The target was an alpha amylase C-terminal domain-containing protein from Chryseobacterium, possibly a single domain of it.

Target sequence: MDYFDHPNCIAFVRTGDEKHPGCVVIMSNSEEGYKEIELGKEHADSVYIDFLKNRHEEIAADQNGNAVLRVNSGSVSVWVKKQTP

Starting nanobody (VHH), numbered sequentially along the chain: QVQLVESGGGLVQAGDSLRLSCAASGRSLYHLLVAWFRQAPGKEREFVAAIILIFRTFYYADSVRGRFTISKDNAKNTVNLRMNSLKSEDTAIYYCAAREIHYDDEDLDEKRFEYWGQGTQVTVSS

A model of the two together, with the target as the first chain:
């Protein structure tokens, strides 16, 4: 039930620029986990993928630019905006 | 219980686009993991794409990533598969399937799916 929100997960957001839309790094030192990330309304409906390919799903930010991003047990994921079509 | 009905299949040429629909009745798809599988003649059924609506999470087989898009129809209890840049190897019967969401929901093995449609034929000529 609360499996998806663990105190052992940390996340930080890197601010992007005109060439780099930024990323979210999520790390777990034990169990798999997740964090709700406020990406900003300018990123509403944007799709994110794990640049490191440790997770394989794609996740869309909601209409407020919020997303629930995940990380594997004892691992790291670097969530980046999926390249334009 | 949920019943799934696929539609939108047909004969198209390589390079064309096609949209498949999976209409559900009996239950909302919002809390289900919904997937498309396909089976080409003489081959085993394979995973194509999946969506977990409540988590806004999308999965794609490598063979279709970048070409196919799974989505929810906002006005209906329907999941769509938009297929762009179709190739002859995309020829298959496409099945809509659904399952309950559990902790291990990243397991997309077809044996985990409880509800299945009857399939819709997609044929891509070169």
């Amino acid at each position: 039930m609360d499996y998806f929100d663990h105190p052992n997960c940390i996340a930080f957001v890197r601010t992007g620029d005109e060439k780099h839309p930024g990323c979210v790094v999520i790390m777990s030192n034990s169990e798999e986990g997740y964090k709700e990330i406020e990406l900003g309304k300018e990123h509403a409906d944007s799709v994110y993928i794990d640049f490191l390919k440790n997770r394989h799903e794609e996740i869309a930010a909601d209409q407020n630019g919020n997303a629930v991003l995940r990380v594997n047990s004892g691992s790291v994921s670097v969530w980046v905006k999926k390249q334009t079509p | 219980q949920v019943q799934l009905v696929e539609s939108g299949g047909g004969l198209v040429q390589a390079g064309d686009s096609l949209r498949l629909s999976c209409a559900a009745s009996g239950r909302s798809l919002y809390h289900l993991l919904v997937a498309w599988f396909r089976q080409a003649p003489g081959k085993e059924r394979e995973f194509v794409a999946a969506i977990i609506l409540i988590f806004r999470t999308f999965y794609y087989a490598d063979s279709v990533r970048g070409r196919f898009t799974i989505s929810k129809d906002n006005a209906k209890n329907t999941v769509n598969l938009r297929m762009n840049s179709l190739k002859s190897e995309d020829t298959a019967i496409y099945y809509c399937a659904a399952r309950e969401i559990h902790y291990d929901d990243e397991d997309l093995d077809e044996k985990r799916f409880e509800y299945w449609g009857q399939g819709t034929q997609v044929t891509v000529s070169s």

Every structure and binding outcome here was computed, and none was measured.

The predicted outcome for T57G+F58I, compared with the starting design, was a large loss of binding. In the binder's CDR2, T57 had rested against target E57, while F58 had touched target E58 and A60 and formed a backbone hydrogen bond with E58. The variant could not be placed reliably on the target. Glycine's flexibility or isoleucine's branching may have disturbed that backbone pairing, and the starting design remained the incumbent.

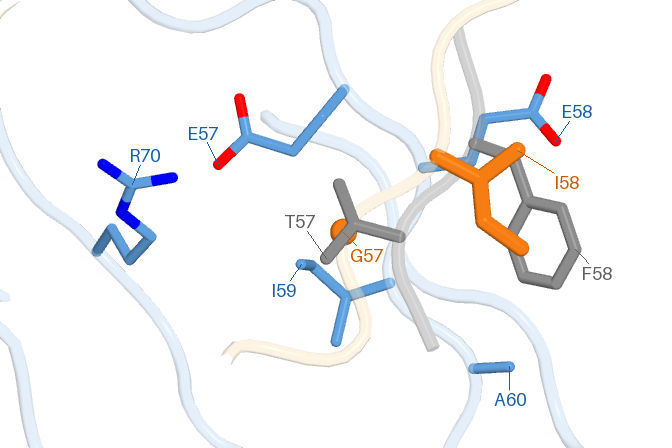
T57G+F58I near target E57, E58 and A60, with old side chains in gray, new ones in orange and target residues in blue. Throughout, dashed lines are the polar contacts of just the one model drawn; the description keeps to bonds found in a majority of the models.

Predicted binding by the R56S+F58Y+Y103D variant trailed far behind the incumbent's. R56 in CDR2 had formed a salt bridge with target D45, hydrogen-bonded to the backbone of A60 and A61, and lain along A60 to D62. Y103 in CDR3 had made no consistent contact. No dependable binding mode emerged, plausibly because serine lacks arginine's reach and charge, though the three changes were not separated.

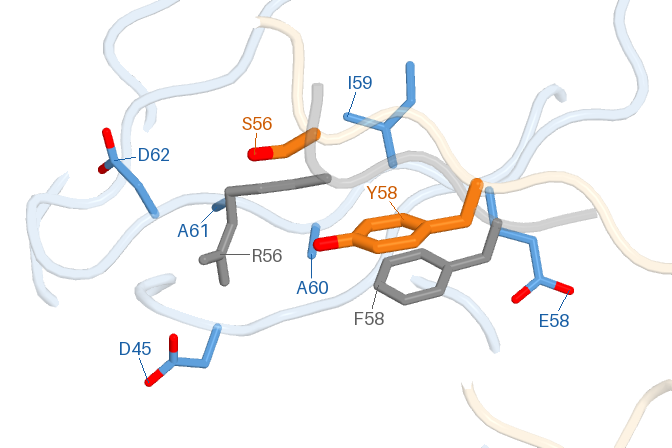
R56S+F58Y beside target D45, E58 and A60 to D62.

Next came R56H+Y103S+E106D, and predicted affinity worsened. Besides the R56 contacts, the incumbent had a salt bridge from E106 in CDR3 to target R55. The variant's placement was too uncertain to assign contacts. Histidine, shorter and mostly neutral, was probably a poor substitute for arginine opposite target D45.

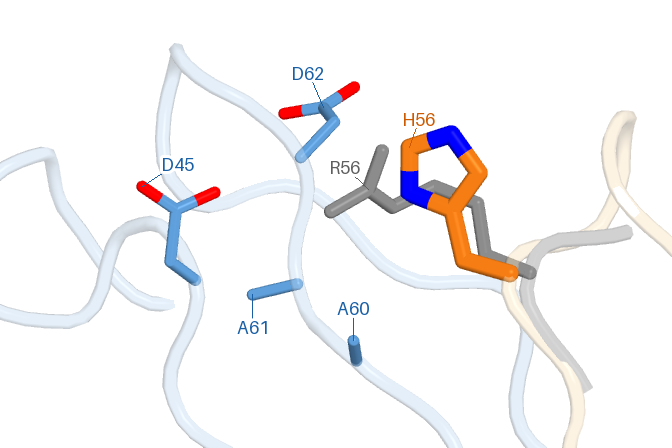
R56H with target D45, A60, A61 and D62.

The binder was modified through T57A+F58M+D104H, and its predicted affinity rose. A57 only grazed target E58 and I59, where threonine had leaned on E57. M58 kept the backbone hydrogen bond and packing with target E58 and touched V47 in place of A60. In CDR3, H104 brushed target E32, where aspartate had found no lasting partner. A flexible methionine and one less negative charge near an acidic residue could both have helped. This variant became the incumbent.

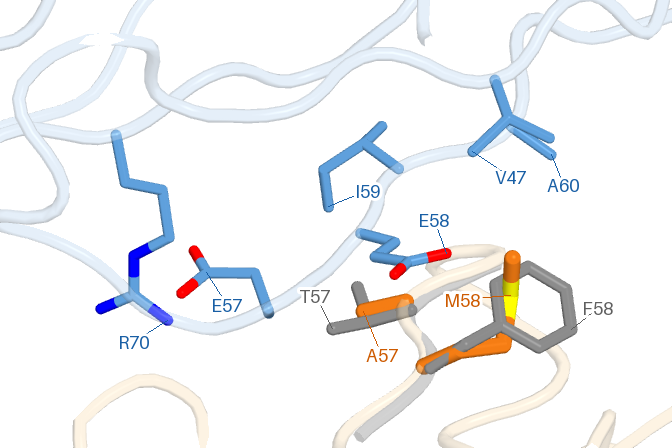
T57A+F58M among target V47, E57, E58, I59 and A60.

F55L+E106D was flagged as a predicted affinity gain. In CDR2, F55 had made no stable contact, whereas L55 lightly touched target I59 and R70. Binder E106 had by now bridged to both target R55 and R70; D106 kept the R55 bridge and stayed near the like-charged target E57. Binder A57 also settled against E57. These small shifts did not clearly explain the gain. Both changes were carried forward.

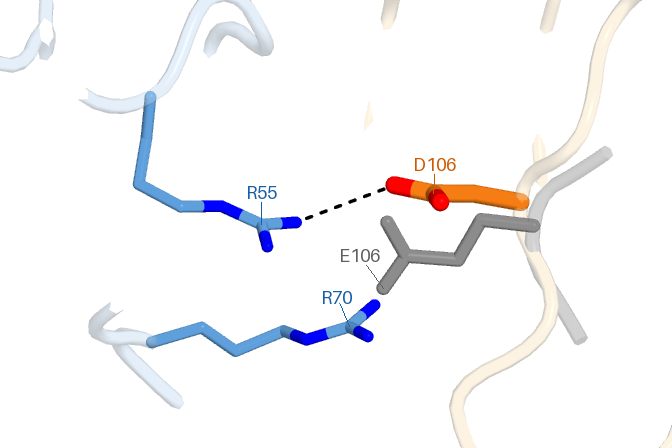
E106D with target R55 and R70.

Where R56G+M58S+Y59R was made, predicted affinity slipped sharply. The changes removed the arginine that bridged to target D45, the methionine lying on target E58 and the tyrosine lying on target E57. No convincing complex was modelled, suggesting that CDR2 could not spare so much packing at once, even with a new positive charge near the glutamates.

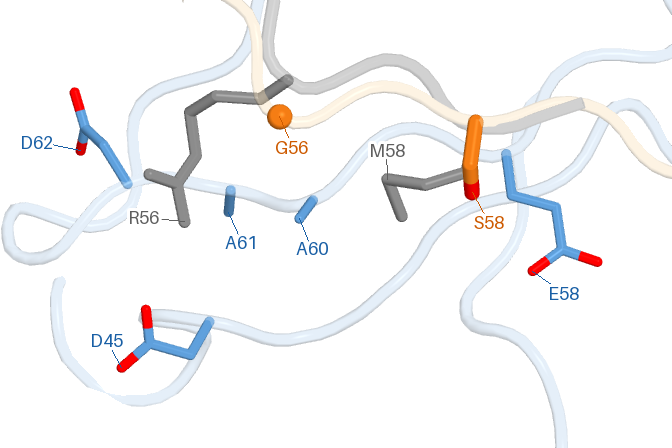
R56G+M58S laid onto the incumbent's pose, with target D45, E58 and A60 to D62.

Against the incumbent, the computed outcome for R56S+M58N was a large loss. Short polar side chains replaced two long ones at the positions whose backbones paired with target A60 and E58, and the binder's position became uncertain. Serine and asparagine can make the same backbone bonds, so the lost side-chain contacts were a likely cause.

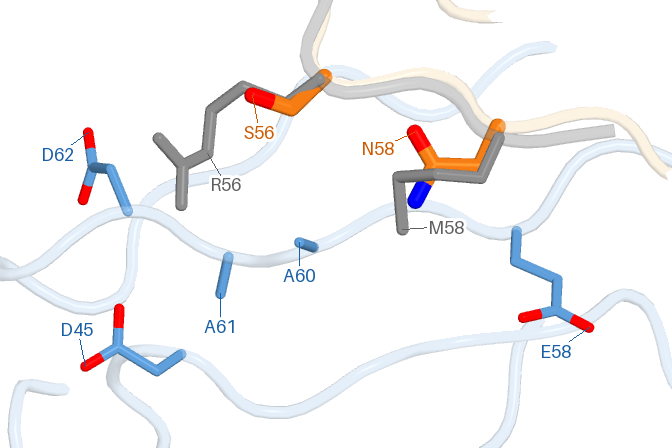
R56S+M58N near target D45, E58 and A60 to D62.

Predicted binding by the I101F+Y103I+K111R variant surpassed the incumbent's. None of these CDR3 positions had held a consistent contact. Now I103 nestled against target Y34 and R70 and hydrogen-bonded to R70 through its backbone, F101 skimmed R70, and R111 stayed unengaged. Binder L55 also gained packing with target R70, and binder H104 with G33. The contacts pointed to a good fit for compact, hydrophobic I103, although no variant isolated it. All three changes entered the incumbent.

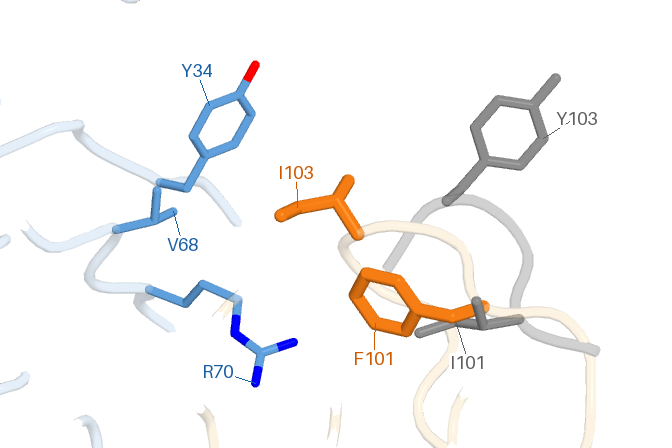
I101F+Y103I beside target Y34, V68 and R70.

With R56P+Y59D, modelled affinity worsened greatly. P56 retained a backbone hydrogen bond and packing with target A60 but lost the D45 salt bridge and the contacts with A61 and D62. Binder Y59 had hydrogen-bonded to target R70 in this incumbent; D59 lost that bond and lay against target H56 and E57, where its charge was probably unwelcome. New contacts from binder H104 to target E32 and Y34 evidently did not compensate.

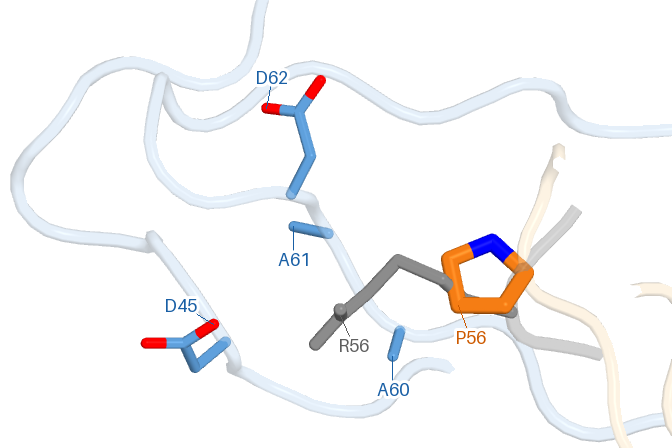
R56P with target D45, A60, A61 and D62.

The binder was altered through I103G+H104N, and its predicted affinity fell. G103 lost isoleucine's hold on target Y34 and R70. N104 made a backbone hydrogen bond to R70 but gave up histidine's packing against target E32, G33 and R70, and binder L55 also came away from R70. This patch appeared to reward side-chain bulk that a backbone bond could not replace.

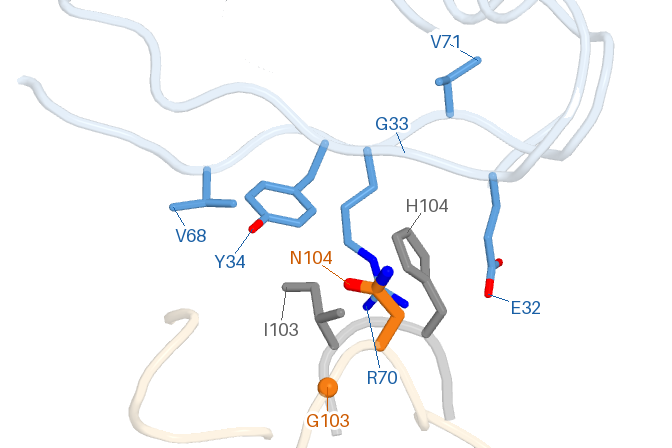
I103G+H104N near target E32, G33, Y34 and R70.

L55F+R56E+D106T was flagged as a large predicted affinity loss. Binder L55 had sat against target V68 and R70, and D106 had bridged to target R55 and R70. The variant had no trustworthy placement. Glutamate at binder position 56 would face target D45 with a like charge, and threonine cannot form salt bridges, so both charged anchors were probably compromised.

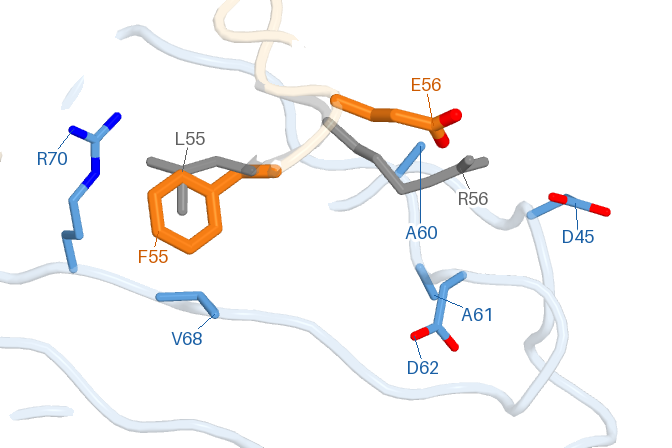
L55F+R56E overlaid on the incumbent's pose, with target D45, A60 to D62, V68 and R70.

Where M58E+Y59F+I103A was introduced, expected affinity dropped steeply. With no reliable complex to inspect, each change was suspect. The binder's new glutamate would sit beside target E58, phenylalanine lacks the hydroxyl that probably bonded to target R70, and alanine would cover less of target Y34 and R70 than isoleucine had.

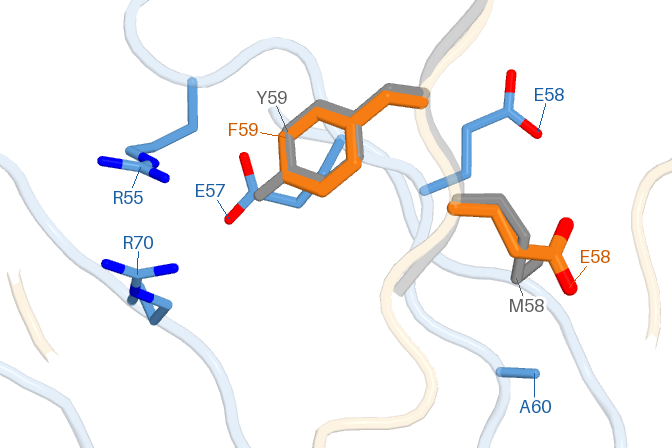
M58E+Y59F with target R55, E57, E58 and R70.

The predicted outcome for I52Y+H104K+D106F, relative to the incumbent, was a large loss. I52 in CDR2 had only grazed target R70, and none of the three new residues made a lasting contact. The H104 packing and both D106 salt bridges disappeared, as did the contacts of binder L55 and Y59 with target R70. Binder M58 gained target V47, apparently too little to offset the losses around R70.

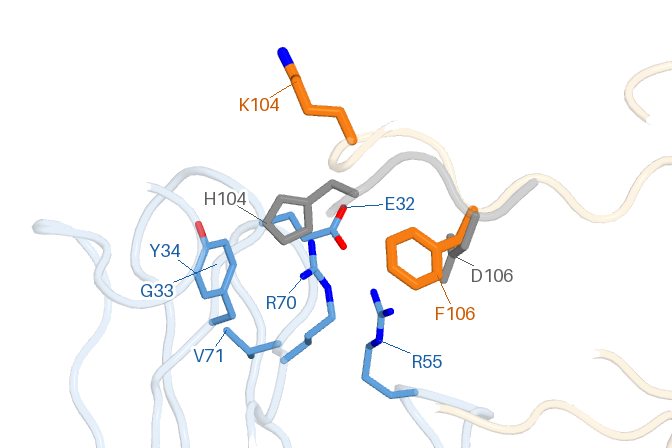
H104K+D106F near target E32, G33, R55 and R70.

Computed binding by the A57R+M58H+I103Y variant fell far short of the incumbent's. A57 and M58 had lain against target E57 and E58, and I103 against target Y34 and R70. No clear binding mode was found. Arginine may have crowded the backbone pairing despite its suitable charge, and the return to tyrosine may have undone the CDR3 fit.

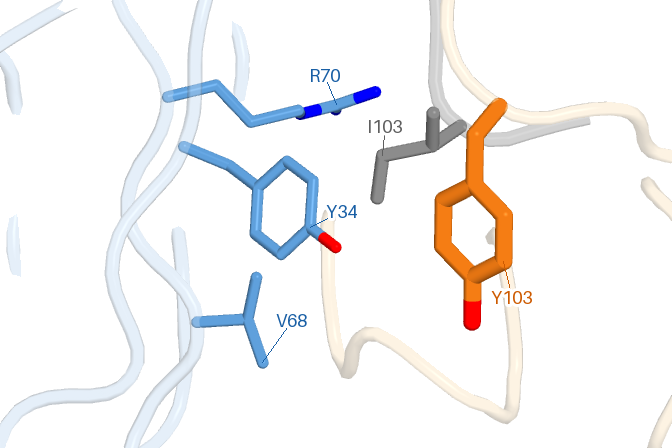
I103Y placed on the incumbent's pose, with target Y34, V68 and R70.

R56K+D106Y followed, and predicted affinity worsened severely. K56 kept the backbone pairing with target A60 and touched A60 and D62, but lost the D45 salt bridge and arginine's additional hydrogen bonds to A60 and A61. Positive charge alone thus seemed unable to reproduce the contacts of arginine's branched guanidinium group. Y106 traded the salt bridges to target R55 and R70 for a hydrogen bond to R70, so either change could have driven the loss.

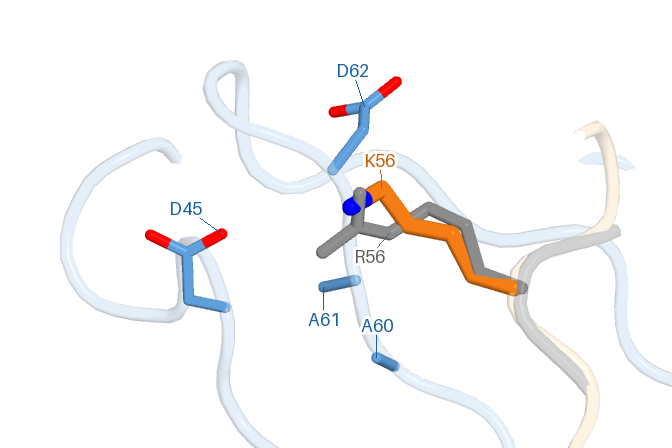
R56K beside target D45, A60, A61 and D62.

The binder was changed through L55F+Y59N+F101L, and its modelled affinity fell a long way. All three old residues had met target R70: L55 by packing, Y59 by a hydrogen bond and F101 only faintly. The variant could not be positioned with confidence. Phenylalanine may have fitted poorly by target V68, and asparagine was probably too short to reach R70.

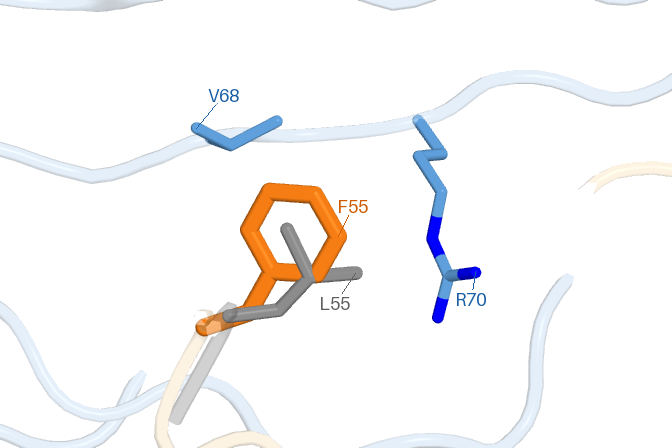
L55F superimposed on the incumbent's pose, with target V68 and R70.

M58Y+H104R+D106H was flagged as a large predicted loss of affinity. Y58 preserved methionine's backbone bond and packing with target E58. R104 formed a salt bridge with target E31 but left E32, G33 and R70, while H106 merely brushed target R55 where aspartate had made salt bridges. Binder L55 and Y59 also lost target R70, suggesting that the damage centred there.

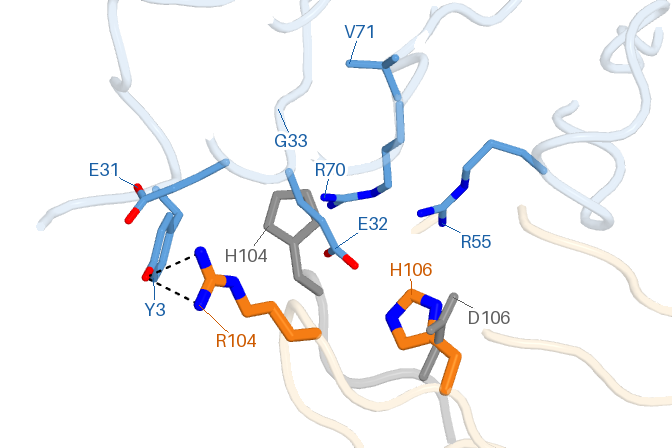
H104R+D106H among target E31, E32, G33, R55 and R70.

The best design overall carried F55L+T57A+F58M+I101F+Y103I+D104H+E106D+K111R. It was predicted to bind far better than the start, with a confidently modelled interface.

Final sequence: QVQLVESGGGLVQAGDSLRLSCAASGRSLYHLLVAWFRQAPGKEREFVAAIILILRAMYYADSVRGRFTISKDNAKNTVNLRMNSLKSEDTAIYYCAAREFHIHDDDLDERRFEYWGQGTQVTVSS

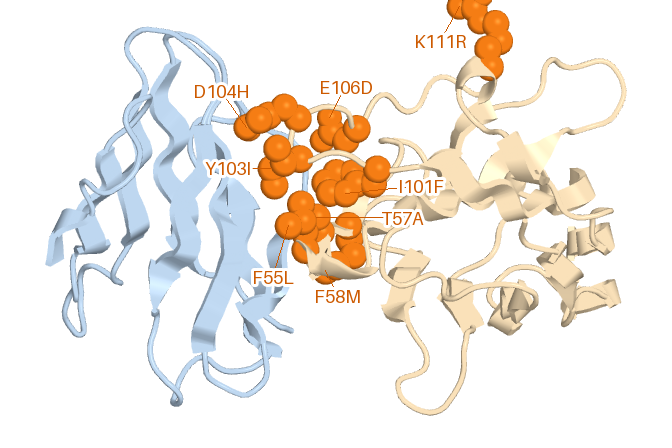
The final complex, with the target in pale blue, the binder in pale orange and side chains that differ from the start as orange spheres.

The predictions favored a binder whose CDR2 paired its backbone with the target strand at E58 and A60. Binder position 56 appeared to need arginine, which reached target D45 and the nearby backbone; every variant replacing it lost ground, although each carried other changes too. Small alanine at 57, flexible methionine at 58 and hydrogen-bonding tyrosine at 59 suited this stretch, supported by framework Y60 and R65 at target E58.

They also favored surrounding target R70, with aliphatic side chains at binder 55 and 103, histidine at 104, and an acidic residue at 106 to bridge to target R55 and R70. Binder F101 and R111 made little or no contact. The changes to avoid, as far as combined changes could show, were replacing R56, putting acids at binder 58 or 59 beside the target's glutamates, shrinking the side chains at 58 or 103, and removing the negative charge at 106.